The binder covered a largely helical surface of 5-methyltetrahydrofolate-homocysteine methyltransferase from Brachyspira, where aromatic and aliphatic side chains lay between loops bearing polar and charged groups.

Target sequence: MPEINHKNHEHHINKPPFYGRKVFEFNKQIEKEAFDMINKIRLFRVGFGYSAKNQDMEKYNEMIKTKVEPKYEEMKKNIIENNLLEPVMIYGFYKTVTENDKLYIYDVDYNTNELKNEKIELPLERMENEPYNSIVDFFDKDEDTIGFTLVSLGEKYHKFLKSLYDNNDYKEYYFYNAIGIHIIENYVDILQSHMDNLLNLKNNGKRKHVGCRYSFGYKALSNMYGNKIIFDKLKPEEFNVILTESYMMEPELSTCAIVSFCEDAYYFAN

Starting design, a 71-residue minibinder: MSLTKQEFIRLFIRLLSFSDDPDETLRIFARLFLEYFGEENFDNFVKSFGDSPDDDIREILEEARREYKRN

Predicted structure:
């Protein structure tokens, strides 16, 4: 390893009201919020693929209004009225310490939420080029709190998507999958806001949340093994969310992430 | 480990949902789909989008197929 010349970011956050995992209670109001949070313009242009490129904007807007939006509203109605979403929403707070440029997470008793002395490294790579970015830098060296989130849209939606695929309804499979991606992102945003509130953190208006959340297998976190650590802590198998041998998640529309509550945290890529 | 057809489509939908250039992402998808899963599977996928002349997704996929066959 080359000598690391960087600075850790120090910050003060309120200690969490508990350590360990908690299941976030889903209800139809949360579902309504998640749908209300959908950016329809982005969903239609990017997710569904209805590009405005090289088109008369009046003709494009008419197509969106008469074809795309009614189709979306039909799909939304189907999802809601047939209760296709049975989400699993789990989060947790865990105590950290940094030793030798590595982040360690203390164990918590699954049943009692008592903090244990045992700890495990969360692998957070350091970039090899200046400025040698690492997510480790977004945690106080002496003591901090890391957030874990896991959300799944559930087995019912997975089975619904699978039925579309198995019947060669690929357009419907595509559209419902895109809607699912937007909804799951909104559920994670709701969880992150809830965690911010539990820590008495107030954003400065520049970002949706105080800190940043990071998923393993993307950009700054290439090592999928981190998903195993999240699963060991959150135990989502209780709700039939599993981690495969390649550290991918099932059901299909499931995601997990770590959260730094550091105001100075930022997104970066290798 | 190779991707199944469904896994490939699933990955593509995620990539498309956050793409800065969705038309180009669709063209790449079509080329790779044809290369790895063949024209019959591609036909079945494209048919699900119907015959509407206003369906931009189908048109992009069909143009990419024509381009793939020329090369």

The binder's first helix lay along the target helix carrying Y173, Y174 and I181, with its other helices meeting the edges of that patch. All structures here were computed, and each change was judged by a model's assessment of the predicted interface, with nothing measured.

The first variant combined I13N and S48A. Binder I13, in the first helix, packed against target Y173, Y174, N177, A178 and I181, while binder S48, in the third, rested on target Y170 and K171 and hydrogen-bonded to the K171 backbone. The pair was expected to reduce affinity greatly. The model could not place this binder reliably. A polar amide may have suited the mostly hydrophobic patch poorly, although alanine also removed a hydrogen-bonding hydroxyl.

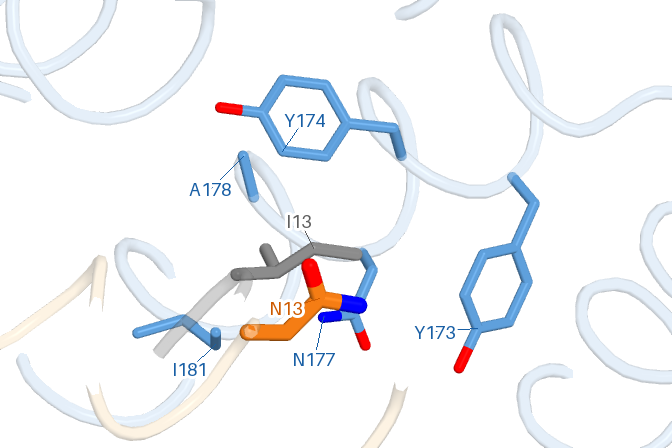
Binder change I13N, with the old side chain in gray, the new one in orange, and target Y173, Y174, N177, A178 and I181 in blue. In every panel, a dashed line is a polar contact in that particular model; the discussion ignores those that don't recur across predictions.

I13V and F18L made two hydrophobic side chains of the first helix smaller: I13 on that same patch, and F18, which lay against target I181 and E185. This variant came out far behind the starting design in the prediction, with an uncertain placement. Since both replacements were nonpolar, size or shape probably mattered at one or both positions.

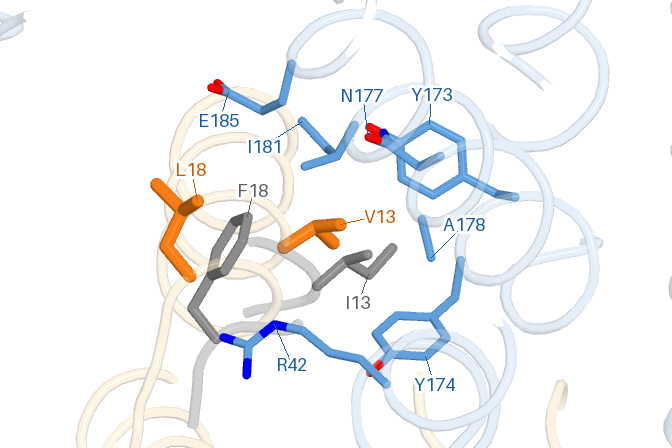
I13V and F18L beside target R42, Y173, Y174, N177, A178, I181 and E185.

Next came Q6P with I13S. Binder Q6, early in the first helix, touched target Y165 and made a backbone hydrogen bond to it, and I13 sat on the patch around target Y174. Predicted affinity fell sharply, and no dependable complex emerged. Serine would cover little of the surface that isoleucine had. Every variant replacing I13 had now fared badly, suggesting a need for its bulk, though each carried a second change.

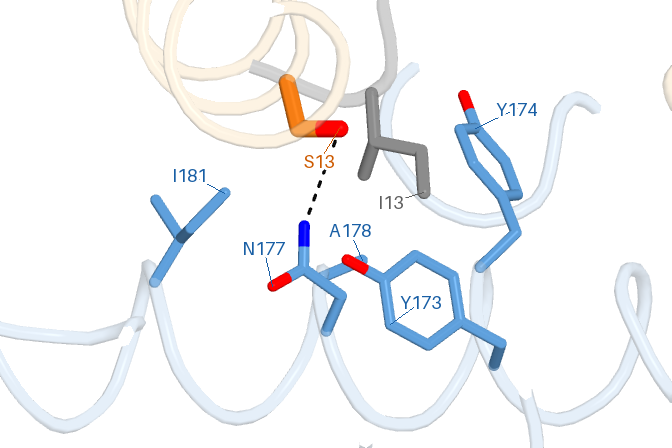
I13S among target Y173, Y174, N177, A178 and I181.

Q6P was then paired with S17I. Besides Q6 on target Y165, this altered a first-helix serine that only grazed target R42, V46, G47, A178, I181 and H182. The variant came out behind in the prediction. Its contacts could not be established, but isoleucine branches close to the backbone and may have fitted this space awkwardly.

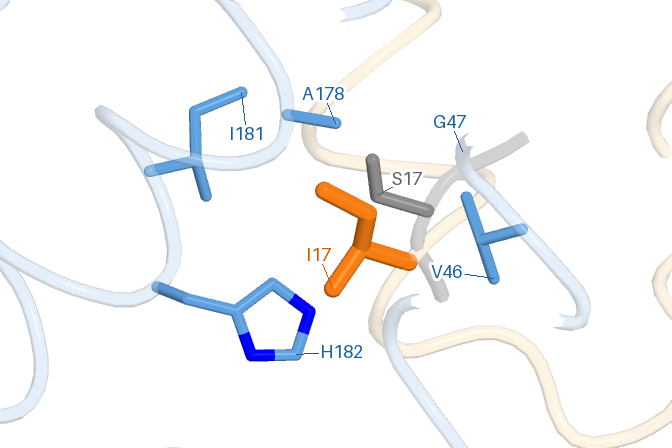
S17I near target V46, G47, A178, I181 and H182.

R10L and F45Y changed a first-helix arginine lying against target E252 and a third-helix phenylalanine lying against target Y170. A large reduction in affinity was expected, and the binder's position was unresolved. Leucine offered no polar group to the acidic E252, while tyrosine added a hydroxyl that might have been hard to accommodate. Either could have contributed.

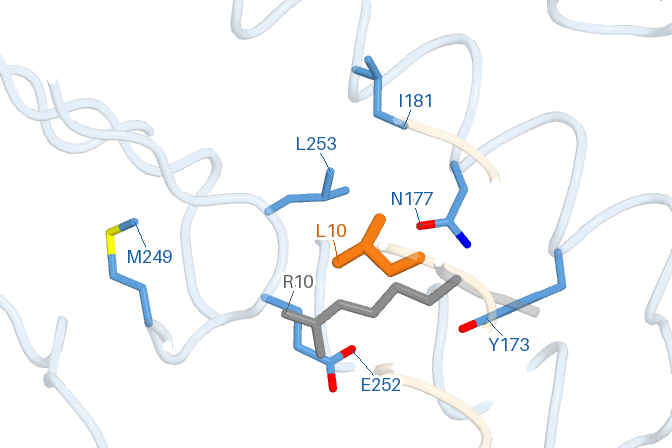
R10L with target Y173, N177, I181, M249, E252 and L253.

R10E and R14M replaced arginines one helical turn apart. Binder R10 contacted target E252, and binder R14 packed on target I181 and Y218, also hydrogen-bonding to the tyrosine. The prediction put this variant far behind and gave no trustworthy arrangement. Methionine could preserve some of the packing of R14 but not its side-chain hydrogen bonding, a possible cost that could not be separated from the charge reversal.

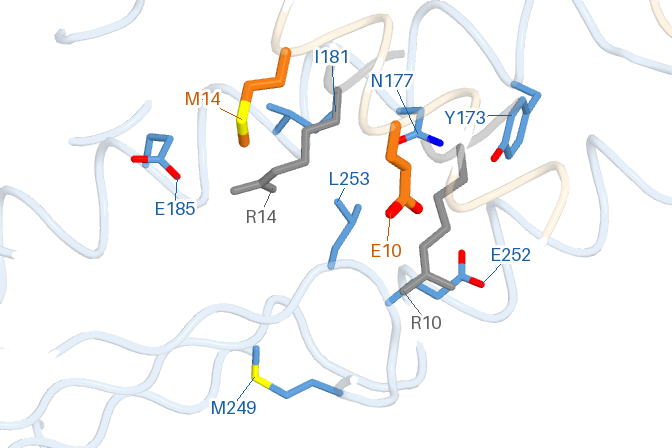
R10E and R14M with target Y173, N177, I181, E185, M249, E252 and L253.

Another variant joined Q6P, at the contact with target Y165, to I57L in the fourth helix, where isoleucine packed against target Y174 and F175. It was expected to reduce affinity. Leucine has the same volume as isoleucine but branches differently, which may have disturbed the fit against those rings. With no reliable complex, the cause remained open.

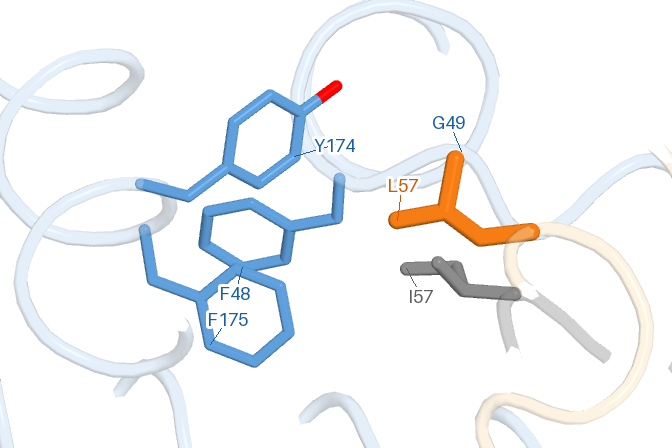
I57L beside target F48, G49, Y174 and F175.

K5Y and D54N involved residues at the margins. Binder K5, in the first helix, brushed target Y165 and Y170, and binder D54, in a loop, scarcely reached target K67. The variant came out far behind in the prediction and could not be positioned with confidence. Such light original contacts did not explain so large a loss.

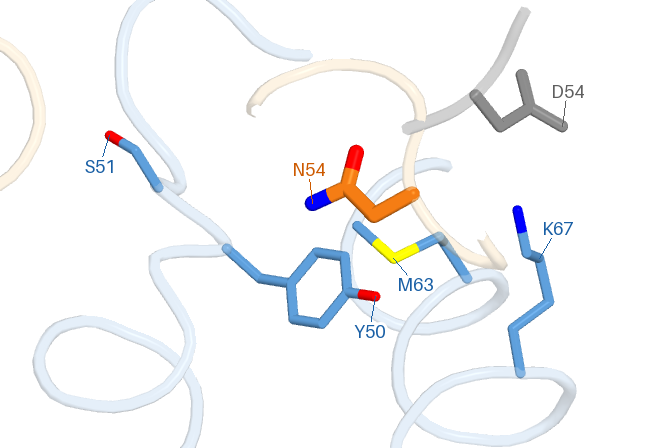
D54N, with the variant laid onto the earlier design's pose, near target Y50, S51, M63 and K67.

D21Y altered a binder loop residue that formed a salt bridge with target K53, and I57G altered the contact with target Y174 and F175. Together they were expected to reduce affinity substantially, and the model found no convincing placement. Tyrosine could not keep the charge pairing, while glycine removed a packing side chain and tends to destabilize helices, so both were plausible causes.

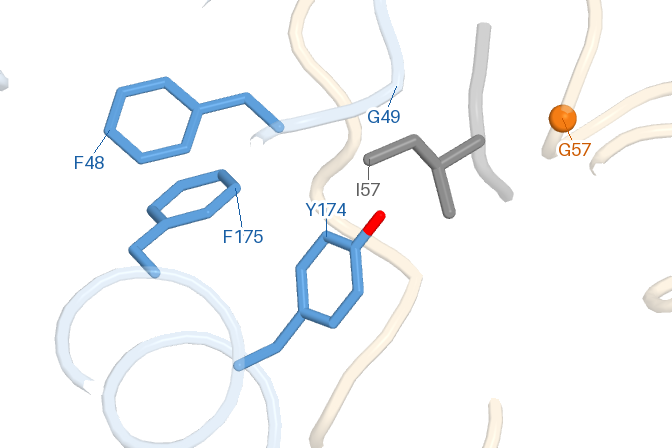
I57G next to target F48, G49, Y174 and F175.

R10T came with T25V. Binder R10 lay against target E252, whereas T25, in the second helix, had no consistent contact with the target. This variant came out about level in the prediction, so the starting design stayed the best design so far. T10 hydrogen-bonded to target N177, and V25 still made no steady contact. Elsewhere, binder S19 gained a backbone hydrogen bond to target R42 and binder D23 a salt bridge with target K53, while binder L16 lost its packing on target Y174 and binder D56 its hydrogen bond to target Q55. The gains and losses may have cancelled.

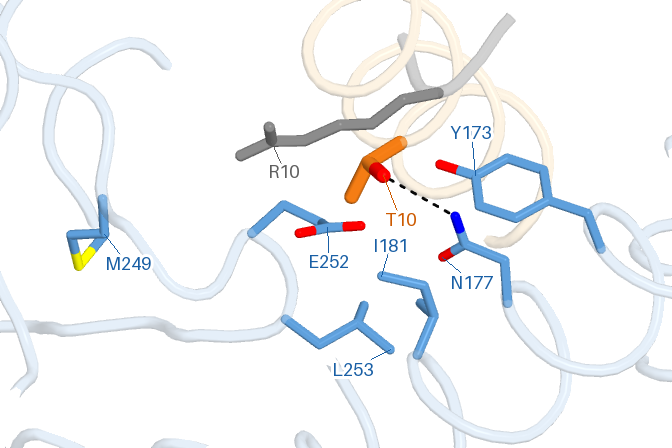
R10T with target Y173, N177, I181, M249, E252 and L253.

K5F and F49H changed the lysine that skimmed target Y165 and Y170 and a third-helix phenylalanine packed on target K171 and Y174. In the prediction the pair fell far behind, with no well-defined complex. Histidine, smaller and more polar, may have packed less well than phenylalanine. However, both variants with an aromatic residue at binder position 5 had fared badly, so that change was also suspect.

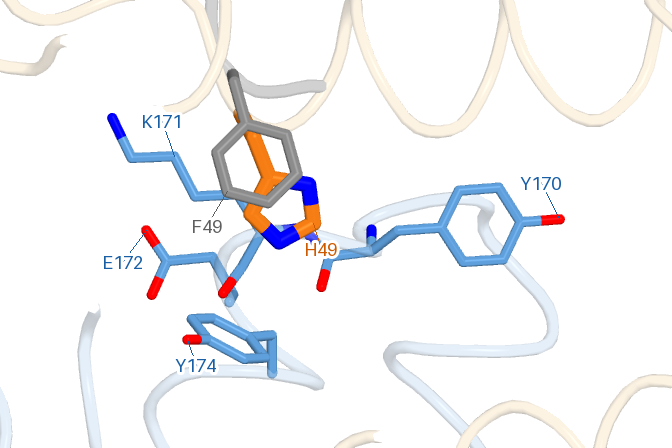
F49H, with the variant laid onto the earlier design's pose, beside target Y170, K171, E172 and Y174.

F45Y returned alongside D54G, affecting the ring against target Y170 and the loop aspartate just within reach of target K67. Affinity was expected to drop, and the placement was again uncertain. F45Y had now appeared in two unfavorable variants, hinting that its hydroxyl was unwelcome, though glycine could also have loosened the binder's loop.

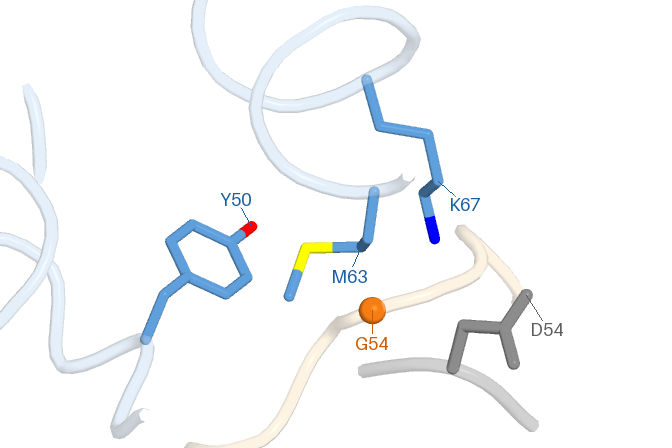
D54G, with the variant laid onto the earlier design's pose, near target Y50, M63 and K67.

R10E was next combined with D54S, changing the arginine on target E252 and the same lightly engaged aspartate. The variant came out ahead in the prediction and became the best design so far. The binder shifted on the target. S54 packed on target S51 and formed a backbone-to-backbone hydrogen bond with target G49, while E10 lay against target E252 despite their like charges. Binder F12 gained packing on target Y174, binder L16 moved from Y174 to target V46, and binder R14 exchanged its hydrogen bond with target Y218 for one to the E252 backbone. Binder S48 lost its bond to the target K171 backbone. A small, neutral serine may have let the loop settle closer, outweighing any repulsion, though neither change was tested alone.

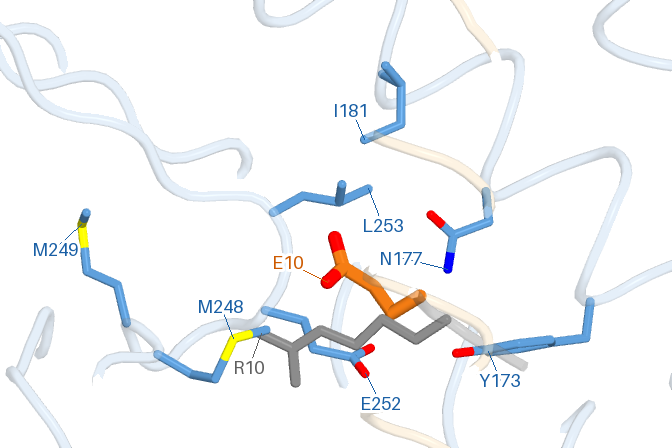
R10E with target Y173, N177, I181, M248, M249, E252 and L253.

On that design, I9V and E10T altered neighbors in the first helix. Binder I9 now only grazed target Y165 and Y173, and E10 sat against the like-charged target E252. The pair was expected to enhance affinity and was carried forward along with S54. V9 packed on target Y173, and T10 hydrogen-bonded to target Y173, N177 and E252. Binder R14 lost its bond to the E252 backbone, and binder E7 came near the like-charged target E250. Threonine probably helped by replacing repulsion with a hydroxyl able to donate and accept hydrogen bonds. Its earlier neutral showing suggested that the benefit depended on the shifted pose or on valine next door.

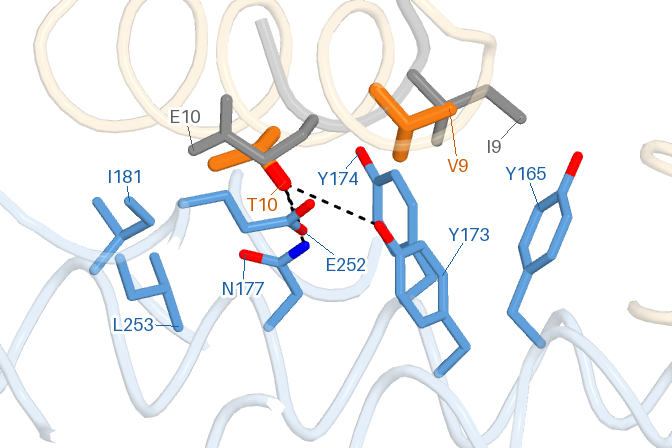
E10T and I9V with target Y165, Y173, Y174, N177, I181, E252 and L253.

Q6P and S17L were then made on this new best design so far. Binder Q6 packed on target Y165 and Y173, with a backbone hydrogen bond to Y173, and binder S17 made a backbone hydrogen bond to target R42. The variant came out far ahead in the prediction, and both changes were kept. P6 retained the Y165 packing and the bond to Y173. L17 retained the bond to R42 and added packing on target I181, H182 and E185. Binder E7 gained a backbone hydrogen bond to target E252, though close to its like charge, while binder F18 lost contact with target I181, binder F45 with target Y174, and binder S52 its hydrogen bond to target K171.

Leucine probably filled space that serine had left empty, and proline is often tolerated near the start of a helix. Q6P had appeared in three unfavorable variants, so its partners or the earlier pose may have accounted for those results. The contrast with S17I could likewise have reflected either branching or background.

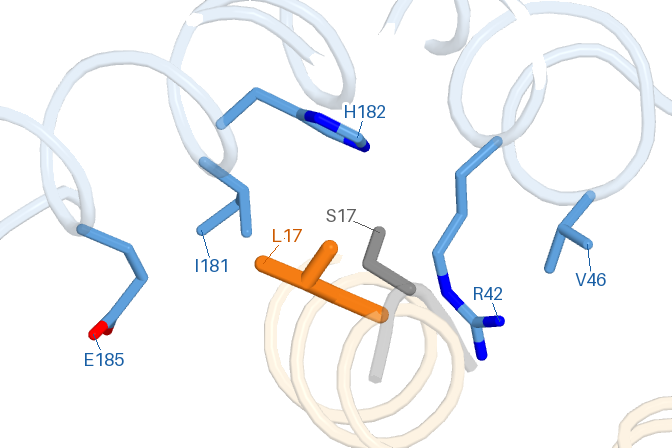
S17L with target R42, V46, I181, H182 and E185.

That variant was the best overall. It differed from the start by Q6P, I9V, R10T, S17L and D54S, had a confidently modelled interface, and was expected to bind much more strongly.

Final design: MSLTKPEFVTLFIRLLLFSDDPDETLRIFARLFLEYFGEENFDNFVKSFGDSPSDDIREILEEARREYKRN

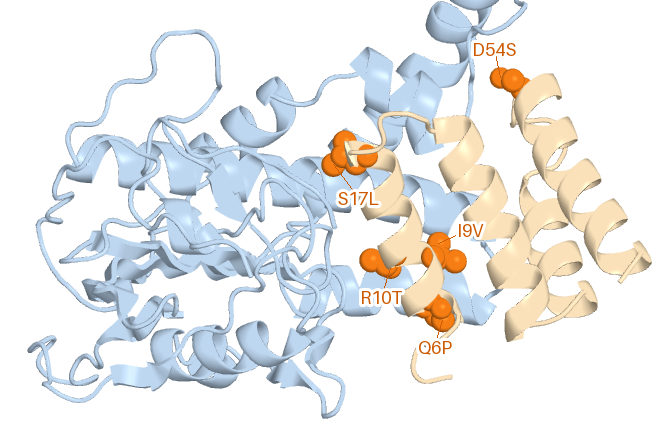
The whole final complex, with the target in pale blue, the binder in pale orange and the side chains that differ from the start as orange spheres.

For this target, the predictions favored a first helix with closely fitting hydrophobic side chains: proline at binder position 6 on target Y165, valine at 9 on Y173 and Y174, isoleucine at 13 across Y174, A178 and I181, and leucine at 17 against I181, H182 and E185. Polar groups complemented that packing, with a small hydroxyl side chain at binder position 10 among target Y173, N177 and E252, and arginine at 14 pairing with target E185. Toward the edges, the favored design kept binder F45 and F49 on target Y170, K171 and Y174, paired binder D23 with target K53, and set serine at binder position 54 against the target loop at G49 and S51.

The predictions disfavored variants with smaller or polar residues at binder position 13, aromatics at 5, tyrosine at 45, or replacements for R14, F18, D21, S48, F49 or I57. Because changes always came in pairs, these cautions applied most firmly to the combinations tried, and a change disfavored in one setting could still belong to a favored design in another.